# Fitting a nanobody to a hydrophobic, arginine-lined site on a DUF2314 protein

This site mixes greasy side chains that favor burial with arginines that are costly to bury without a polar partner. A binder has to accommodate both. The target is a DUF2314 domain-containing protein from Frankia, possibly just one domain of it, and the binder is a nanobody. All structures and binding effects here are computed, not measured.

Target sequence: MARDQAVFAARSRLVDVRRRFLGRDLPPLGTLIVRHQVAVPDGAEWPWALVSSWQHATLLGGRSLNDGAHPSVAHIRMGRPLRIRSADVVDWAIIDARGEIVEGAWTRRLRAPADTTA

Starting nanobody: EVQLVESGGGLVQPGRSLTLSCAASGFNFPEGLMGWYRQAPGKQRELVAAILGDFSDYADSVKGRFTISRDNAKNSIYLQMNSLRPEDTALYYCAAPNVDRNFKMYWGQGTQVTVSS

In silico complex, binder last:
């Protein structure tokens, strides 16, 4: 319910967010982070990543801001490079030069859903 | 809880150098996002340098003069400030985001750097 609405709000703005990222139309020294879904045996995790590139609409490059918790995604480690499919993005946030979130973060009080594959 | 403690500030003459240190505690983040910010009198706080894993970036005003680094064994970051100028005078803060749930920035108390003849 609230989770689906938050993800929808975030995802419905992705085309505009990408345009602004590529056009350097974020606040000066602003950073874009994304939250993305990764599958685990009985559900999903929603780690965040710092976005460094988005040359293709469907593929983001970044560095992880979290460690993966489940052993099957233990390769996700803070500071390590990763690639993220835009289809897996569930949220985003823009942080300005003062260190404040000024846009996005629709899901920041939410957790990834429990097992959705059954 | 996350705690950030800065040190190394002081009064120095233009052209000299200082090294700031920030020790972090309260979670295991040897490769996590951390940064240095500064606030000069009458100005808004601004990002100076950030580090995430082995990636670092700088504000244009300090590129070539300042270097951010990380010591994962000590859970600390440093800011090497060379060729200091009067406009670098500011209260310098160490900061780290909590990207777990609420994505709040954690801030240290700040360390004063004063560059004056």
């Amino acid at each position: 319910m609230a989770r689906d609405q938050a993800v929808f709000a975030a995802r419905s703005r992705l085309v505009d967010v990408r345009r602004r990222f590529l056009g350097r139309d974020l606040p000066p020294l602003g950073t874009l982070i994304v939250r993305h879904q990764v599958a685990v045996p009985d559900g999903a995790e929603w780690p965040w990543a710092l976005v460094s590139s988005w040359q293709h609409a469907t593929l983001l490059g970044g560095r992880s801001l979290n460690d993966g918790a489940h052993p099957s995604v233990a390769h996700i480690r803070m500071g390590r490079p990763l690639r993220i499919r835009s289809a897996d993005v569930v949220d985003w946030a823009i942080i300005d030069a003062r260190g404040e979130i000024v846009e996005g973060a629709w899901t920041r009080r939410l957790r990834a859903p429990a097992d959705t594959t059954a | 809880e996350v705690q950030l403690v800065e040190s190394g500030g002081g009064l120095v003459q233009p052209g000299r150098s200082l090294t700031l240190s920030c020790a972090a505690s309260g979670f295991n983040f040897p490769e996590g996002l951390m940064g240095w910010y500064r606030q000069a009198p009458g100005k808004q706080r601004e990002l100076v340098a950030a580090i995430l894993g082995d990636f670092s970036d700088y504000a244009d005003s300090v590129k070539g003069r300042f270097t951010i680094s990380r010591d994962n064994a000590k859970n600390s970051i440093y800011l090497q400030m060379n060729s200091l100028r009067p406009e670098d005078t500011a209260l310098y803060y160490c900061a780290a985001p909590n990207v777990d749930r609420n994505f709040k920035m954690y801030w240290g108390q700040g360390t004063q750097v004063t560059v004056s003849s």

Numbering runs sequentially along each chain, without an antibody scheme. Substitutions are always in the nanobody, and target residues are labelled as such. Each design is compared with the parent sequence, meaning the best so far.

## CDR2 and target R63

With D54->N/F55->K/M105->P, the modelled interface deteriorates sharply. In the parent, D54 forms a salt bridge with target R63, F55 rests against that arginine, and M105 covers target G99. The variant has no reliable pose. Removing an acid and adding a lysine beside an arginine is a plausible cause, though the proline may contribute.

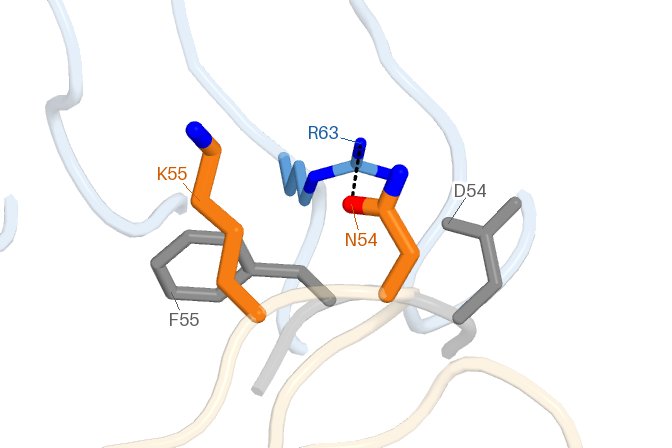
D54->N and F55->K near target R63, with old side chains gray, new ones orange and target residues blue. Throughout, dashed lines are the polar contacts of just the one model drawn; the text goes by what most predictions agree on, which may be fewer bonds.

N28->D/L33->I/F55->L makes predicted binding much weaker. Originally, N28 grazes target M78, L33 meets target L65, and F55 lies against target R63. The model cannot place this variant confidently, so any damage from altered side-chain shape is an inference.

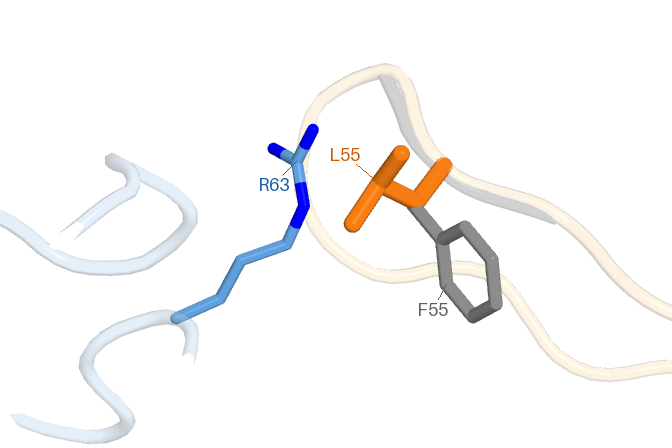
F55->L beside target R63, with the variant overlaid on the parent pose.

## CDR3 and the hydrophobic patch

The predicted effect of G32->V/V99->T/F103->P is strongly negative. The parent's G32 lies near target M78, V99 contacts target L65, and F103 covers target I33, I95 and I101. No dependable pose emerges, and the substitutions cannot be judged separately.

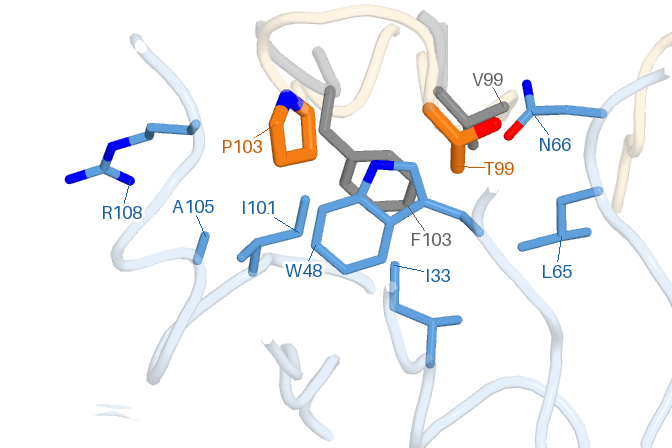
F103->P and V99->T with target I33, W48, L65, N66 and I101.

N28->K/F29->V/F103->P is predicted to be deleterious. It removes the same ring from the hydrophobic patch while changing two CDR1 residues with little or no target contact. The pose is again uncertain, and either loop could be responsible.

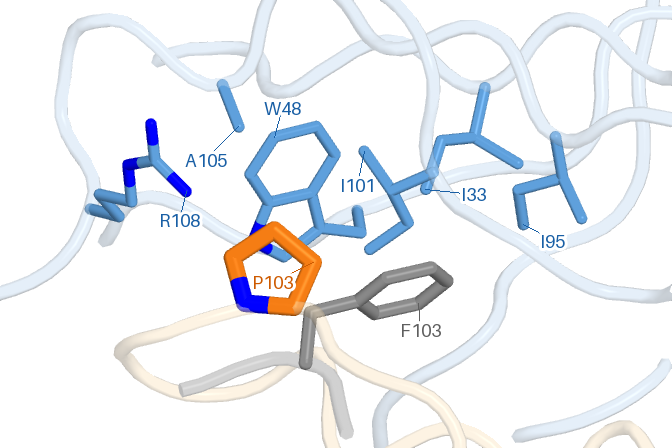
F103->P among target I33, W48, I95 and I101.

Predicted binding is far weaker for V99->D/D100->N/F103->S. D100 only brushes target R35 and N66, but V99 and F103 both sit on nonpolar surface. Putting a charge and a small hydroxyl there probably sacrifices favorable burial, although there is no trustworthy pose to check.

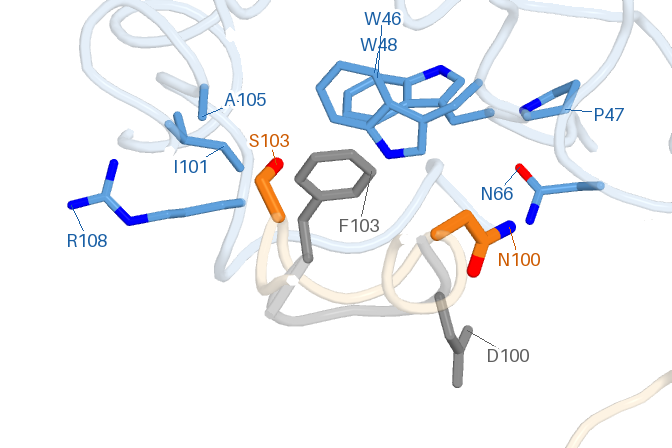
F103->S and D100->N with target W48, N66, I101 and R108.

G32->K/R101->N/N102->G is predicted to be neutral, so the starting sequence remains the parent. K32 leans on target M78, N101 removes a like-charge approach to target R111, and position 102 still skims target R108. Framework W107 also reaches target G99, yet these apparent gains bring no net benefit.

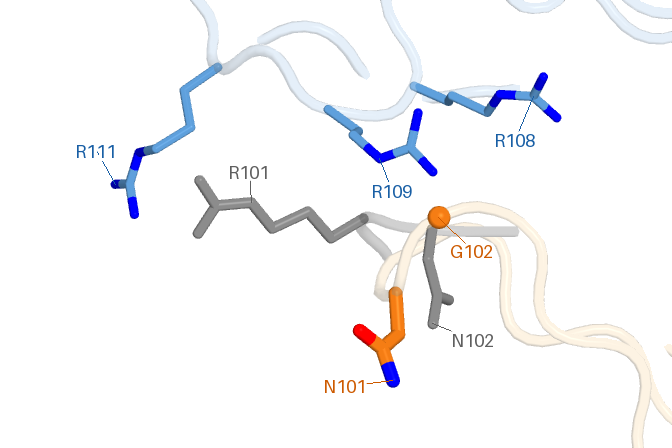
R101->N and N102->G near target R108, R109 and R111.

The modelled interface improves with F55->W/V99->T/R101->D, which becomes the parent sequence. The larger W55 keeps target R63 and adds target L50. T99 retains valine's packing against target L65 and hydrogen-bonds to that residue's backbone and to target N66. Threonine resembles valine but carries a hydroxyl, which seems to suit this partly polar spot. D101 ends the like-charge encounter with target R111 without making a steady contact. Any of these could contribute.

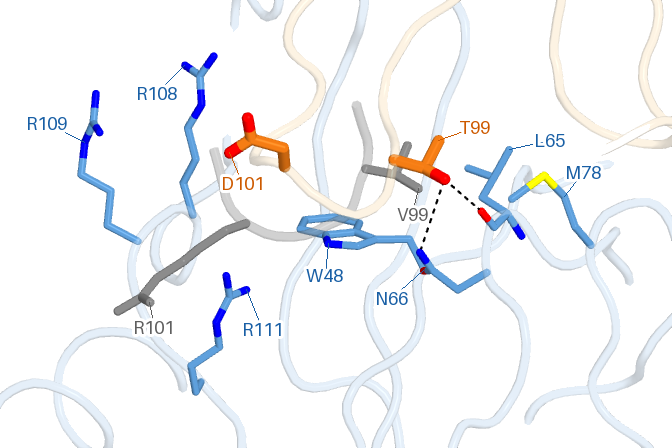
V99->T and R101->D with target L65, N66, R109 and R111.

## CDR1 and CDR2 around target M78 and G79

E31->K/L52->F/G53->K has a strongly negative predicted effect. E31 and G53 make only glancing contacts, whereas L52 nestles among target L50, R63, L65 and G79. Crowding or added positive charge could explain why the model finds no convincing pose.

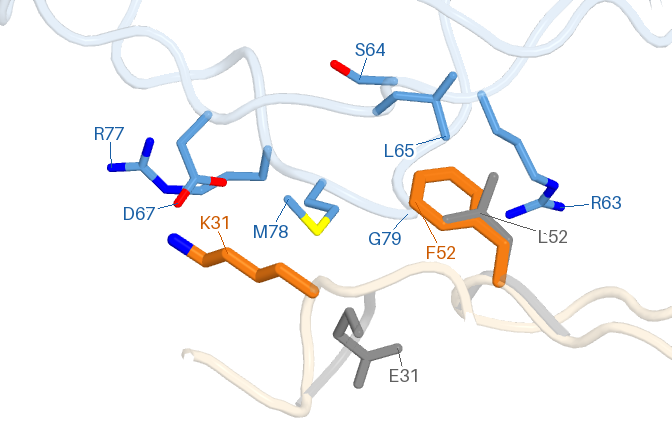
L52->F and E31->K overlaid on the parent pose, with target R63, L65, D67, M78 and G79.

For L52->S/T99->Y/N102->S, predicted binding is much weaker. The variant cannot be positioned reliably. Serine offers little of L52's nonpolar surface, tyrosine is unlikely to reproduce T99's close hydrogen bonds, and N102's contact with target R108 may also suffer.

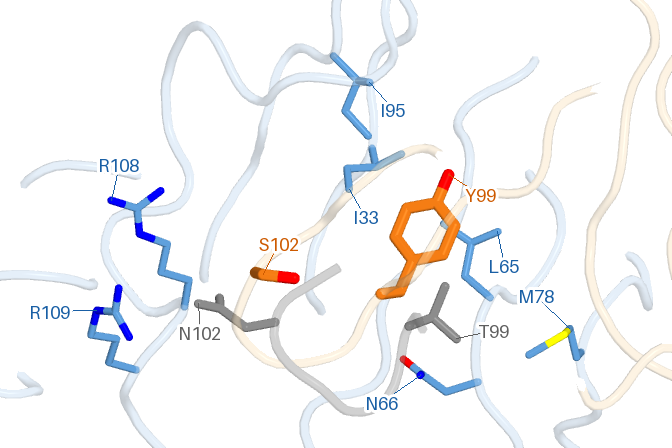
T99->Y and N102->S with target L65, N66 and R108.

The modelled interface deteriorates with F29->I/L52->I/T99->I. Position 29 stays out of contact. I52 keeps target G79 but loses target L50, R63 and L65, suggesting that the side chain's branch point matters. I99 still meets target L65, but the hydrogen bonds are gone.

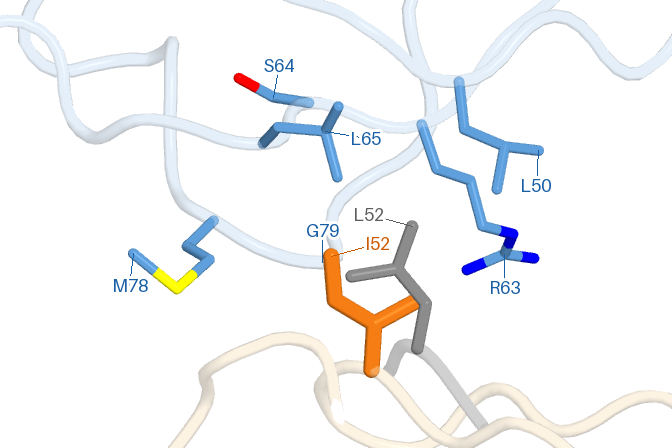
L52->I among target L50, R63, L65 and G79.

F29->K/E31->L weakens predicted binding. Position 29 has no steady target contact before or after, and position 31 remains marginal near target M78. The contacts do not explain this loss.

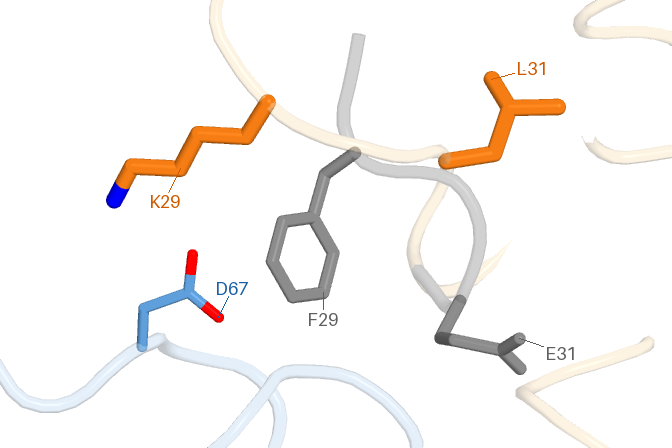
E31->L and F29->K with target D67, the parent overlaid on the new pose.

## CDR3 and neighboring loops over the target's strands

P97->L/K104->I is predicted to be strongly beneficial, and both substitutions carry forward. P97 has no steady contact, while L97 just reaches target I33, L65 and I95. Position 104 stays off the target. Elsewhere, E31 gains packing with target M78, L33 with target L50 and T99 with target W48, while a few other contacts lapse. Replacing proline may let CDR3 settle differently, but neither substitution is tested alone.

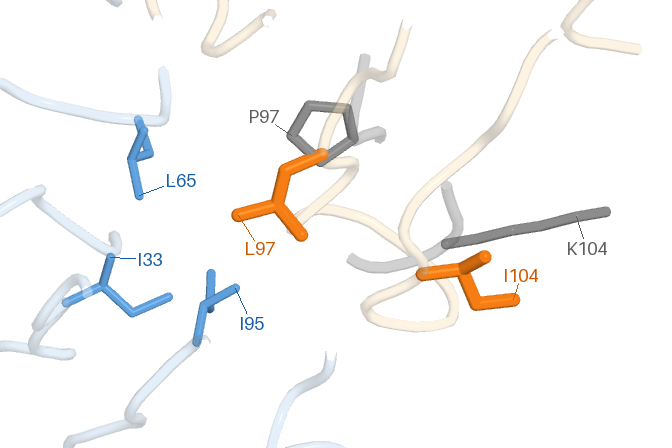
P97->L and K104->I with target I33, L65 and I95.

Predicted binding is stronger with P30->N/L33->Y/F103->P, making this the new parent. N30 edges toward target M78, and Y33 keeps target L50 while releasing target L65. P103 retains the ring's contacts with target I33, W48, I101 and A105, though not with target A93 or R108. L97 now sits firmly against target L65 and I95. Proline at 103 appears in two earlier unfavorable designs, so either its effect depends on context or the accompanying substitutions decide the outcome.

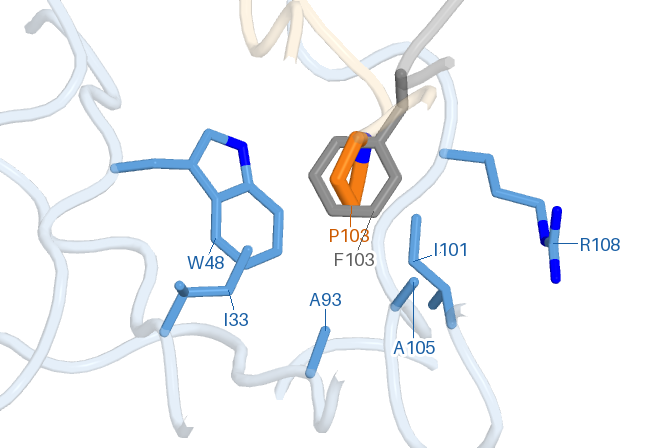
F103->P with target I33, W48, A93, I101, A105 and R108.

W55->E/D100->Y/N102->E leaves predicted binding about the same and is not retained. E55 still lies against target R63 and adds a salt bridge to it. Y100 remains peripheral, and E102 keeps the contact with target R108. Losing E31's packing with target M78 and D101's hydrogen bond to target R109 may offset the new charge pair.

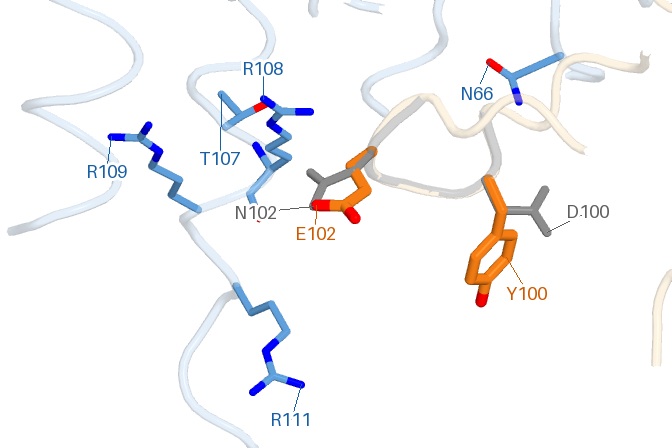
N102->E and D100->Y near target N66, R108 and R109.

The predicted effect of E31->K/G32->R/D101->V is neutral, and the parent stays. K31 gains a salt bridge with target D67, and R32 settles against target M78. In this parent, D101 pairs with target R35 and hydrogen-bonds to target W48 and R109. V101 bonds only through its backbone, to target R35 and W48. D54 also loses its salt bridge, so gains and losses may cancel.

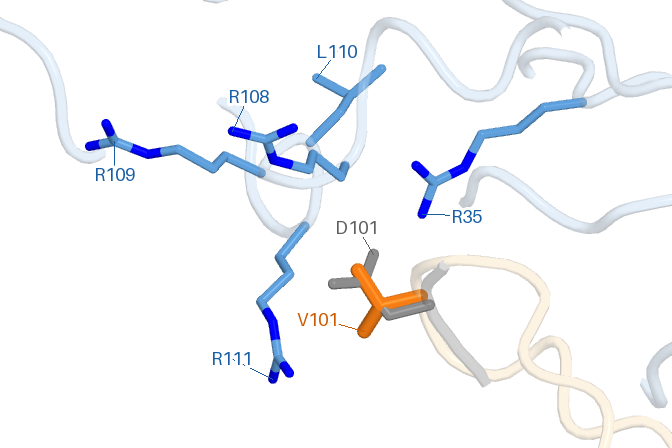
D101->V with target R35, R108, R109 and R111.

With G53->T/L97->D/T99->I, the modelled interface deteriorates severely, and no credible pose remains. G53 has little contact to lose. More plausibly, aspartate is poorly suited to L97's place against target L65 and I95, while isoleucine lacks T99's hydrogen-bonding hydroxyl.

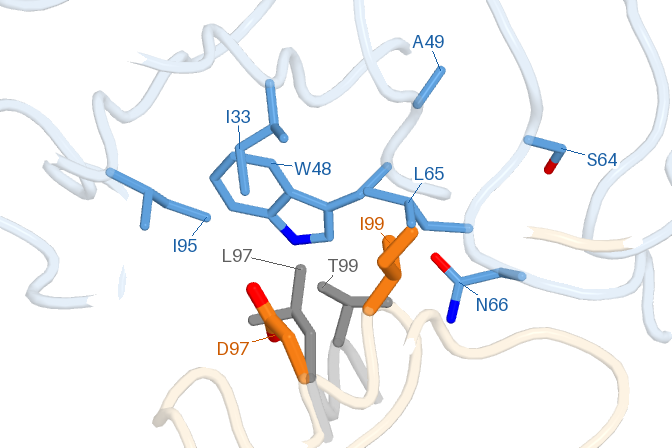
T99->I and L97->D overlaid on the parent pose, with target W48, L65, N66 and I95.

G32->F/Y33->L/L97->I is predicted to be deleterious. F32 gains packing with target M78, and L33 trades target L50 for target L65. However, I97 only skims target I33 and I95, and both L52 and D54 lose target R63. The loosening probably outweighs the added contacts.

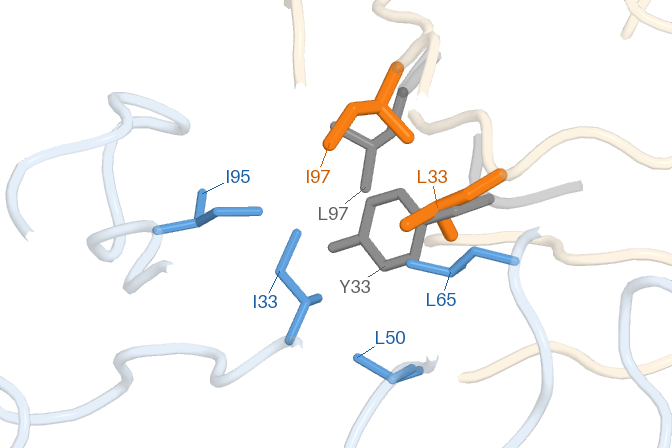
L97->I and Y33->L with target I33, L50, L65 and I95.

L97->Y/D101->K makes predicted binding far weaker. Y97 keeps target I95 but loses target L65. K101 gives up the salt bridge with target R35 and the hydrogen bonds to target W48 and R109. Poorer fit and repulsion from nearby arginines are both reasonable explanations.

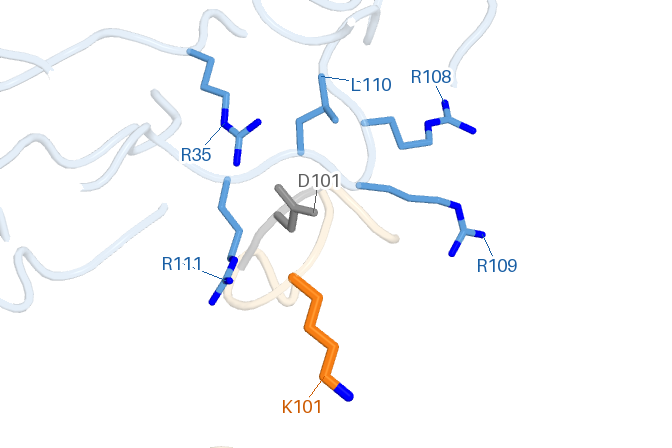
D101->K with target R35, R108, R109 and R111.

## The whole interface

The best design carries P30->N/L33->Y/F55->W/P97->L/V99->T/R101->D/F103->P/K104->I. Its predicted binding is far stronger than the starting nanobody's, and its interface is modelled with confidence.

Final sequence: EVQLVESGGGLVQPGRSLTLSCAASGFNFNEGYMGWYRQAPGKQRELVAAILGDWSDYADSVKGRFTISRDNAKNSIYLQMNSLRPEDTALYYCAALNTDDNPIMYWGQGTQVTVSS

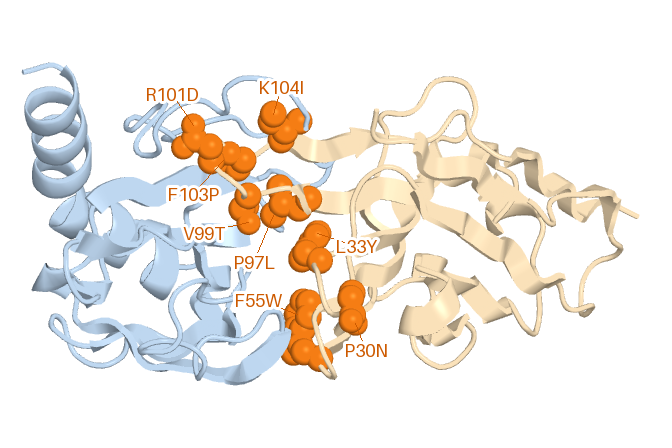
The final complex, with the target pale blue, the nanobody pale orange and side chains that differ from the start as orange spheres.

The predictions favor a CDR3 that combines fitted hydrophobic packing with well-placed polar groups. That means leucine at 97 against target L65 and I95, threonine at 99 bonding to target L65 and N66, and a nonpolar ring at 103, phenylalanine or proline depending on context. Aspartate at 101 complements target R35, although a design with valine there holds level.

In CDR2, they favor L52 among target L50, R63, L65 and G79, with D54 and an aromatic or acidic residue at 55 facing target R63. Y33 covers target L50, while framework Y37, R45 and L47 hold the target loop from A97 to E100.

The designs that fare worse in prediction suggest avoiding charge at 97 or 99, isoleucine at 52, 97 or 99, tyrosine at 97 or 99, and lysine at 55 or 101. Because every design changes several residues, these preferences are inferred from combinations.